Side-chain swaps in a nanobody against a Microbacterium siderophore-interacting protein

The target was a siderophore-interacting protein from Microbacterium, possibly a single domain of it: MSRPSGGSWLHRSARGAVSGSAGHGRAVGELAAAARAGDAAGVAQLLRPGVMLTVDGGGVVAAPDVAVEGVMPVASFLVDLLTQPRAAVRVESVNGVPGIVVCRDGRVVGVLSVRVRGRRILEAWLVANPDKLTRWTC

The starting binder was a nanobody of 118 residues: QVQLQESGGGLVQAGGSLRLSCAGSGRTSSIFSMAWFRQAPGKEREFVSSILWRSGVTVYRDSVKGRFTIARDNAANAVYLQMNSLKPEDTAVYYCAAFELFGEETYWGQGTQVTVSS

In silico complex, binder last:
């Protein structure tokens, strides 16, 4: 996809179509806000058809062992995740791009990463495996 | 602090049906999801189905889709597995599990035997 030239606002708009870091950050911020509000329909609007969510619990903390597929099942999962009692939700840098860190009782209990295409999320990964969460802090 | 008790297992002919129940007690308010797993002799424990406690979203292992249905009753702190069109390869001990996504605890029942004869 070619990029049109222009001012900084126009340049960023064209780069949003290339899935740049600003478009990724906006999608993550909107996801966190909608999910925290309990707005499954709002979350669904941020998801592409055929979206998949994978949970990595390392066999210790997570069920299911399989991917959640589809716009509404994934949206419902994300609302449930981000509205858990005593959970604090923060947008942080995750492997160099915005992601969501979930904290409970002073501990990181999950890190959510997404892959954005065309301003919508096509894949999500929840890391809830305690062995993989040690590098994150609340 | 969550206790799970399965029931409903037994011996059934191929093509038959069974309904498993899992009653939860204790502090169930923190449960994120409940699930059924199974373990056949000499094999690893494998996922069968799960349900998110608040939303009711369900997930199924491919080999049971269309034959098994998981359901919840939040008022009774219970989860059920309706198993239809049973096959001999469904023979296993079935375990109920409850997961606290934000806790370090996974709770397991003691299991209930399902035997499907040819």
């Amino acid at each position: 996809m070619s990029r049109p030239s222009g001012g900084s606002w126009l340049h960023r708009s064209a780069r949003g179509a290339v899935s740049g870091s600003a478009g990724h950050g906006r999608a993550v911020g909107e996801l966190a806000a909608a999910a925290r509000a309990g707005d499954a329909a709002g979350v669904a609007q941020l998801l592409r058809p055929g979206v998949m969510l994978t949970v990595d619990g390392g066999g210790v903390v997570a069920a299911p062992d399989v991917a959640v597929e589809g716009v509404m099942p994934v949206a419902s999962f994300l609302v449930d995740l981000l509205t858990q009692p005593r959970a604090a939700v923060r947008v942080e840098s995750v492997n160099g791009v915005p992601g969501i860190v979930v904290c409970r009782d002073g501990r990181v209990v999950g890190v959510l990463s997404v892959r954005v295409r065309g301003r919508r999320i096509l894949e999500a990964w929840l890391v809830a495996n305690p062995d993989k969460l040690t590098r994150w802090t609340c | 602090q969550v206790q799970l008790q399965e029931s409903g297992g037994g011996l059934v002919q191929a093509g038959g049906s069974l309904r498993l129940s899992c009653a939860g007690s204790g502090r169930t308010s923190s449960i994120f999801s409940m699930a059924w797993f199974r373990q056949a002799p000499g094999k690893e424990r494998e996922f069968v189905s799960s349900i998110l406690w608040r939303s009711g979203v369900t997930v199924y292992r491919d080999s049971v889709k269309g034959r098994f249905t998981i359901a919840r009753d939040n008022a009774a702190n219970a989860v059920y597995l309706q198993m239809n069109s049973l096959k001999p390869e469904d023979t296993a001990v079935y375990y109920c599990a409850a997961f606290e996504l934000f806790g370090e605890e996974t709770y397991w029942g003691q299991g209930t035997q399902v035997t499907v004869s040819s």

Residues are numbered sequentially along each chain, not by an antibody scheme. All structures and binding outcomes here were computed, and none has been tested by experiment.

The site centered on a target helix carrying Phe77, Asp80, Leu81 and Thr83. The nanobody met it with Phe32 from its first binding loop, CDR1, and with Leu52, Arg54 and Ser55 from CDR2. CDR3 reached the target's Leu81, Arg104, Arg107 and Val109, as well as Ala62 in a largely nonpolar loop. The starting design served as the current lead until a variant outranked it.

Trial 1. Glu104→Arg + Thr106→Arg was predicted to leave affinity about the same, and neither CDR3 swap was kept. The binder's residue 104 gave up a salt bridge to target Arg107 and only grazed Pro130, while the new Arg106 rested on target Gly59. Binder Arg54 traded a hydrogen bond to the Thr83 backbone for packing against Asp80. Gains and losses may have canceled.

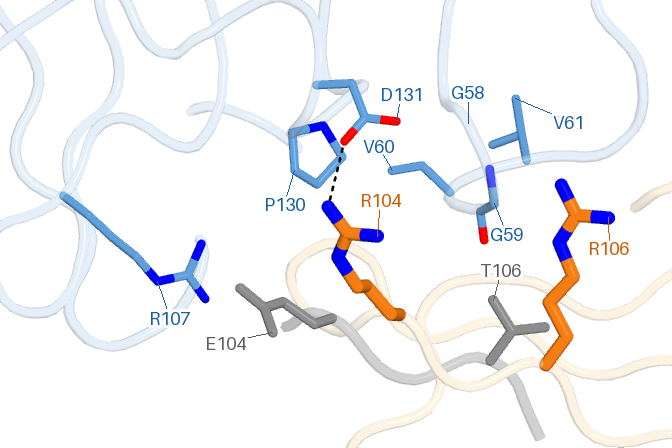
Glu104→Arg + Thr106→Arg, with old side chains in gray, new ones in orange, and target residues including Gly59, Arg107 and Pro130 in blue. Each close-up shows one of several predicted models, with close polar atoms joined by dashes; the text follows the consensus of the predictions, so the two can differ.

Trial 2. Phe32→Glu + Leu52→Ser was computed to be strongly unfavorable. Phe32 had lain against target Asp80 and Gln84, and Leu52 against Phe77, but the variant could not be placed reliably on the target. Lost hydrophobic surface and a negative charge near Asp80 are both plausible causes, though the trial could not separate them.

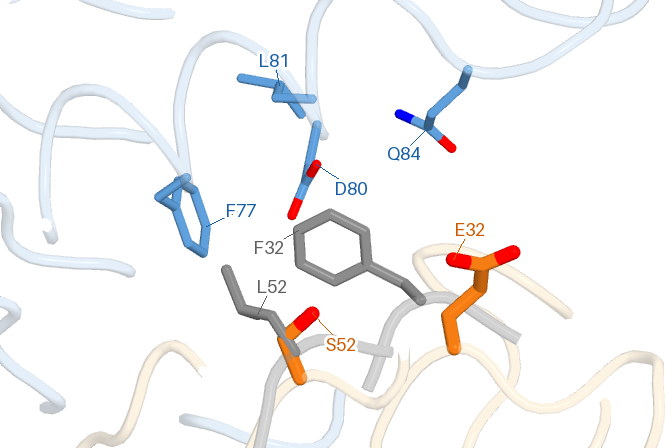
Phe32→Glu + Leu52→Ser, with target Phe77, Asp80, Leu81 and Gln84.

Trial 3. Phe102→Leu was expected to enhance affinity, and the variant became the current lead. In CDR3, the phenyl ring had touched target Leu81, Arg104 and Val109, whereas the smaller leucine kept only Arg104. Elsewhere, binder Ser55 gained a backbone hydrogen bond to Asp80. Less bulk in one loop may have let another settle better against the helix.

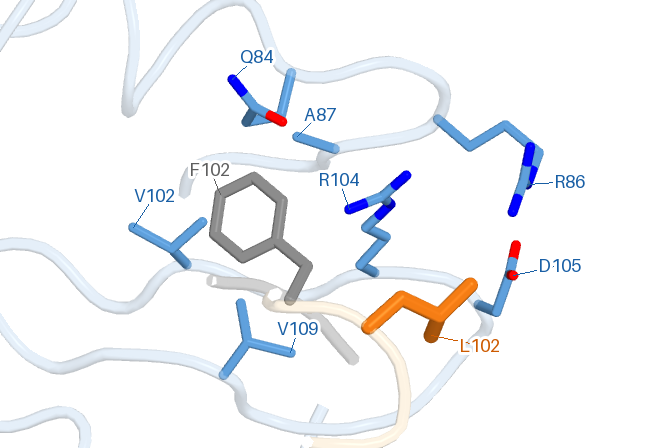
Phe102→Leu, with target Gln84, Ala87, Arg104 and Val109.

Trial 4. With Thr106→Phe, the nanobody was predicted to bind more weakly. Threonine had made light contact with target Val60, Val61 and Ala62. The ring packed against Val60, but the binder shifted, bringing its Phe99 onto target Gly59. An aromatic group may have been hard to fit beside this loop without disturbing the pose.

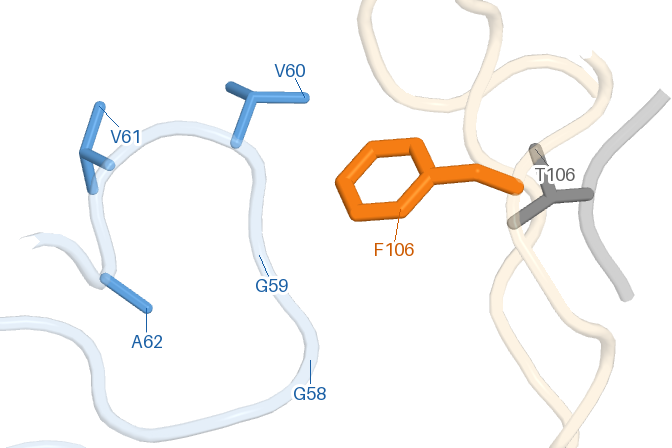
Thr106→Phe, with the target stretch from Gly58 to Ala62.

Trial 5. Ser29→Ile + Glu104→Val was expected to reduce affinity sharply. Ser29 in CDR1 had brushed target Pro85, Glu104 had no stable partner in the current lead, and neither replacement found one. The binder moved: its Trp53 engaged Asp80 and Gln84, while its Phe32 left Phe77 and Asp80 and its Arg54 lost the Thr83 backbone. The harm was probably indirect and cannot be assigned to either swap alone.

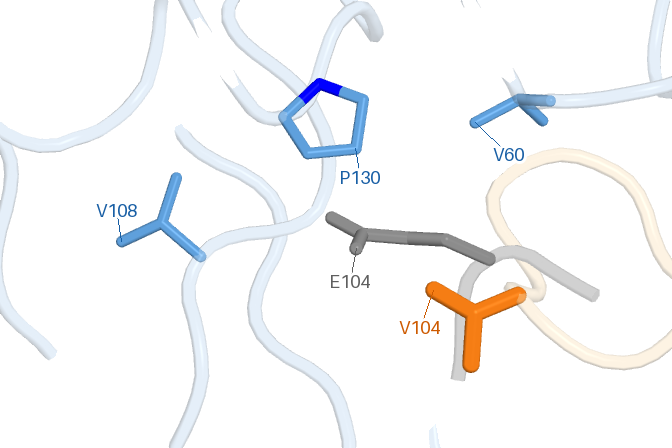
Glu104→Val, with target Val60, Val108 and Pro130.

Trial 6. Phe32→Tyr was computed to be highly unfavorable. Phe32 had nestled among target Phe77, Asp80, Leu81 and Gln84, and with tyrosine no dependable binding arrangement emerged. Tyrosine adds only a hydroxyl, which suggests that this spot lacked the room or the hydrogen-bond partner for a polar tip.

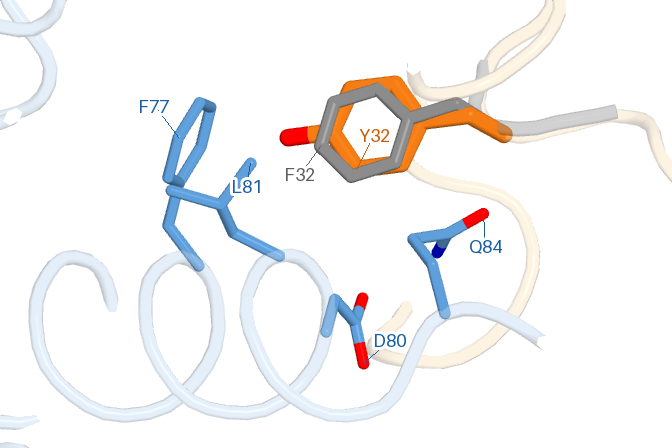
Phe32→Tyr laid onto the earlier design's pose, with target Phe77, Asp80, Leu81 and Gln84.

Trial 7. The Ser55→Leu variant was predicted to bind more weakly. Serine had hydrogen-bonded to target Asp80 through side chain and backbone, whereas leucine leaned on Phe77 in an altered pose. Binder Arg54 gained a salt bridge to Asp80 but released Thr83, and Phe32 lost its contact with Asp80. The new contacts apparently did not repay the disrupted polar network.

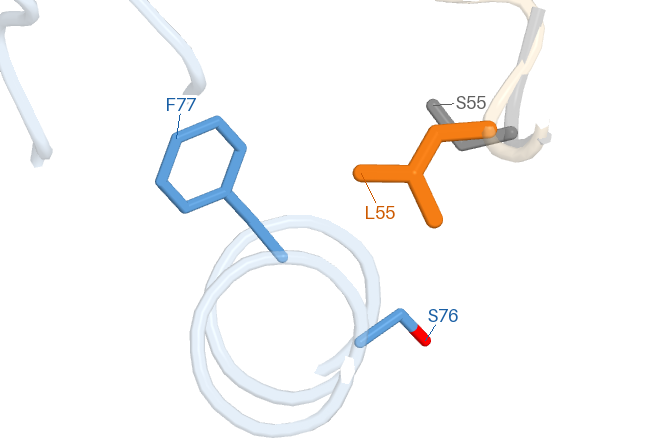
Ser55→Leu, with the old binder laid onto the new pose beside target Ser76 and Phe77.

Trial 8. Phe99→Ile + Glu104→Ser was computed to be strongly favorable, and both swaps joined Leu102 in the current lead. Residue 99 moved its contact from target Val60 to Ala62, and Ser104 lightly touched Val61 and Pro130 where glutamate had held nothing steadily. Binder Leu101 gained packing against target Leu126, and Leu102 against Leu81. The smaller side chains may have let CDR3 sit closer to this nonpolar surface, but the credit belongs to the pair.

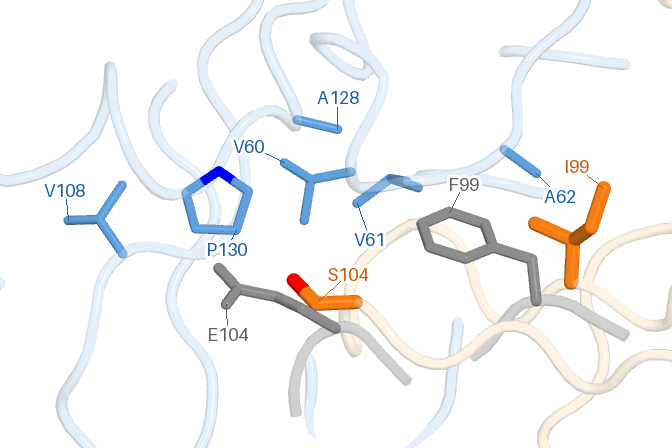
Phe99→Ile + Glu104→Ser, with target Val60, Val61, Ala62 and Pro130.

Trial 9. Leu52→Ile was expected to reduce affinity. Both isomers lay against target Phe77 and Asp80, so the contacts did not explain the difference. Isoleucine branches nearer the backbone, and its particular shape may have fitted the helix less well.

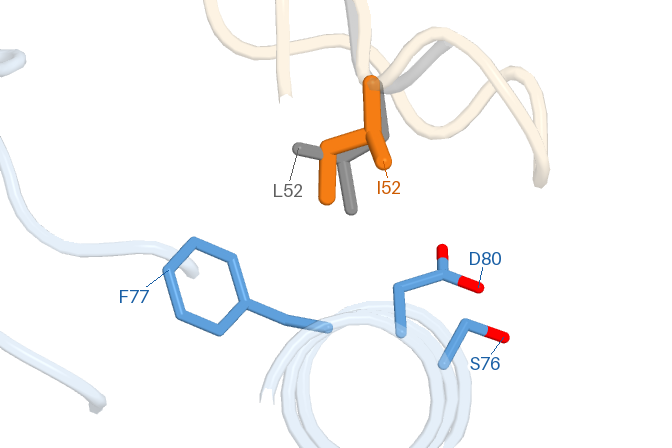
Leu52→Ile, with target Ser76, Phe77 and Asp80.

Trial 10. Leu52→Val was computed to be roughly neutral, so leucine stayed. Valine preserved the contacts with target Phe77 and Asp80, and binder Val59 gained packing against Pro64 and Val66. Because valine also branches near the backbone, branching alone cannot account for the isoleucine result.

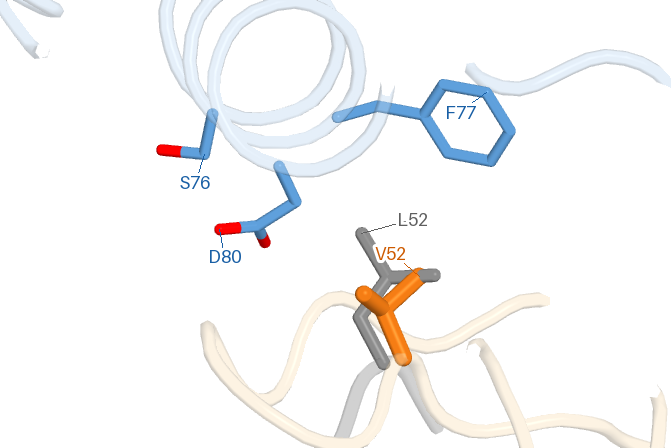
Leu52→Val, with target Ser76, Phe77 and Asp80.

Trial 11. With Arg54→Lys, the nanobody was predicted to bind about as tightly as before, and the swap was not retained. Lysine maintained the hydrogen bond to target Thr83 and added contact with Asp80. Either long, positively charged donor seemed able to serve here.

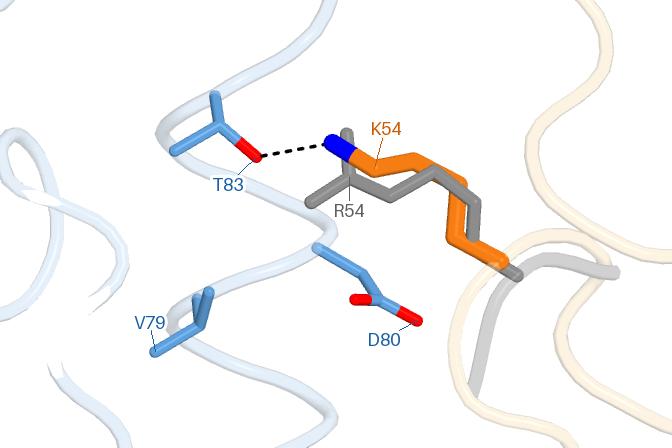
Arg54→Lys, with target Val79, Asp80 and Thr83.

Trial 12. Ser104→Asn made little difference to expected affinity, and serine remained. Where serine had skimmed target Val61 and Pro130, asparagine rested more fully on Pro130, and binder Leu101 picked up Phe77. The position appeared to accept either small, neutral polar residue, with no evident reward for the added contact.

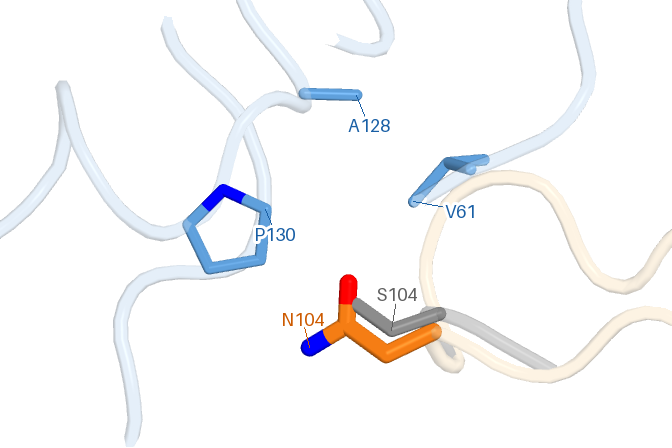
Ser104→Asn, with target Val61, Ala128 and Pro130.

Trial 13. Leu101→Arg was computed to be unfavorable. This CDR3 leucine had covered the target's nonpolar Leu126 and Ala128, while arginine ended up against the like-charged target Arg104. In the shifted pose, binder Leu102 gained backbone hydrogen bonds to target Gln84 and Arg104, but Phe32 lost Phe77 and framework Trp108 lost Ala62. Charge repulsion and lost hydrophobic packing probably outweighed the new bonds.

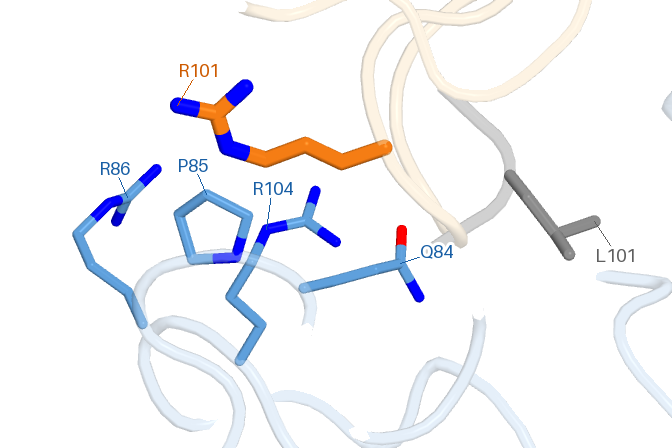
Leu101→Arg, with the old binder laid onto the new pose beside target Gln84, Pro85, Arg86 and Arg104.

Trial 14. The Ser55→Thr variant was predicted to bind much more weakly. Although threonine also carries a hydroxyl, it merely pressed against target Asp80, without serine's hydrogen bonds. Binder Ile99 gained contact with Val61, while Thr106 lost Ala62. The extra methyl group may have prevented the geometry needed to bond with Asp80.

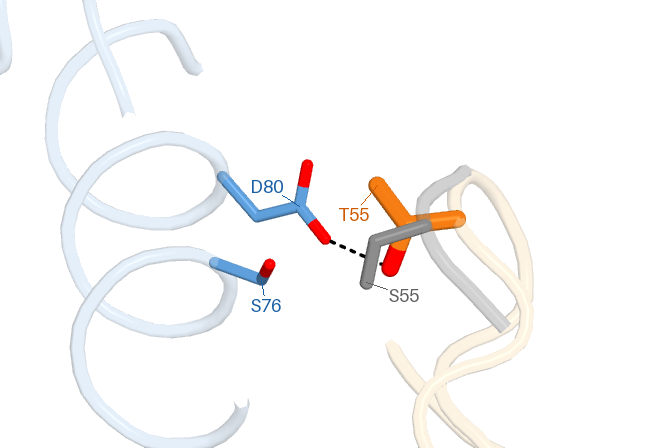
Ser55→Thr, with target Ser76 and Asp80.

Trial 15. Val57→Pro left predicted affinity essentially unchanged and was not carried forward. Proline kept this CDR2 position's contact with target Pro73 and added Ser76, which binder Leu52 now touched as well. A compact nonpolar residue seemed sufficient at this end of the helix.

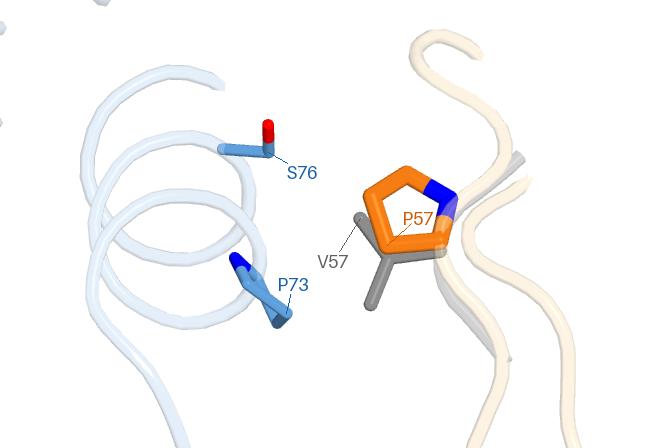
Val57→Pro, with target Pro73 and Ser76.

Trial 16. Ser55→Arg was computed to be about neutral, leaving the current lead in place. Arginine replaced serine's hydrogen bonds to target Asp80 with a salt bridge, lay along Ser76, Val79 and Asp80, and hydrogen-bonded to the Gly38 backbone. Taken with leucine and threonine, this suggests that a polar link to Asp80 mattered more than small size.

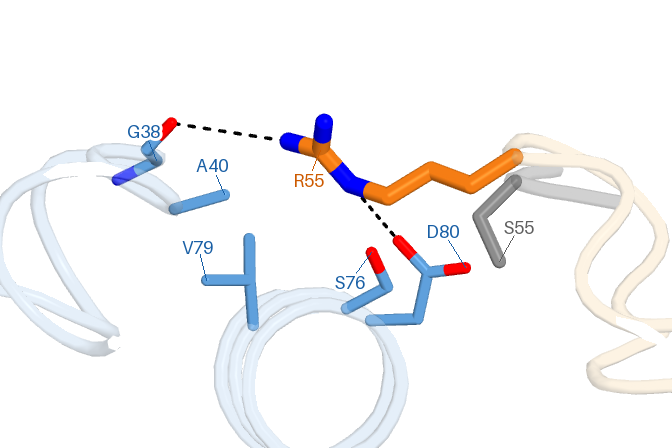
Ser55→Arg, with target Gly38, Ser76, Val79 and Asp80.

Trial 17. With Ser30→Asp, the nanobody was predicted to bind more tightly, and the swap was kept. The CDR1 serine had only glanced off target Gln84, whereas aspartate formed a salt bridge with target Arg104. Binder Leu102 exchanged its Leu81 contact for target Ala87 and Arg104, and binder Val59 gained Pro64. Pairing opposite charges from a little-used position was the likely benefit.

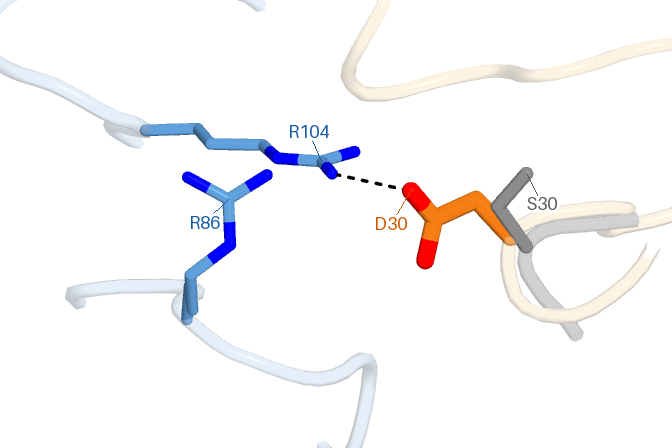
Ser30→Asp, with target Arg86 and Arg104.

The best design carried Ser30→Asp + Phe99→Ile + Phe102→Leu + Glu104→Ser. Its interface was modeled with confidence, and it was predicted to bind far more tightly than the starting nanobody.

Its sequence was: QVQLQESGGGLVQAGGSLRLSCAGSGRTSDIFSMAWFRQAPGKEREFVSSILWRSGVTVYRDSVKGRFTIARDNAANAVYLQMNSLKPEDTAVYYCAAIELLGSETYWGQGTQVTVSS

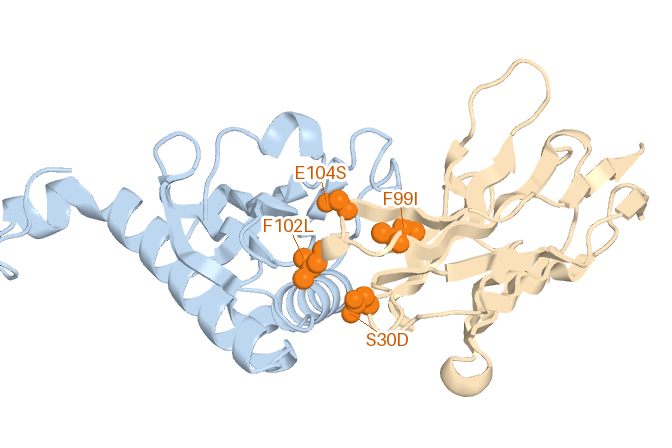
The whole final complex, with the target in pale blue, the binder in pale orange and the side chains that differ from the start as orange spheres.

Against this target, the predictions favor a binder that holds the helix through both hydrophobic packing and polar bonds. That means phenylalanine at binder position 32, against target Phe77, Asp80, Leu81 and Gln84, with leucine or valine at 52 and valine or proline at 57. It also means arginine or lysine at 54 to bond with target Thr83, and serine or arginine at 55 to keep a polar link to Asp80.

Around that core, they favor aspartate at binder position 30, facing target Arg104, and aliphatic side chains in CDR3: leucine at 101 and 102, and isoleucine at 99 together with a small polar residue at 104. In the final model, binder Thr106 hydrogen-bonded to the backbone of target Val60 and Ala62, while framework Phe37, Phe47 and Trp108 covered the same loop.

The predictions argue against tyrosine at 32, isoleucine at 52, leucine or threonine at 55, arginine at 101 and phenylalanine at 106. Glu32 with Ser52, and Ile29 with Val104, were disfavored as pairs. Along the target helix, even an added hydroxyl or methyl on the binder could carry a large predicted cost.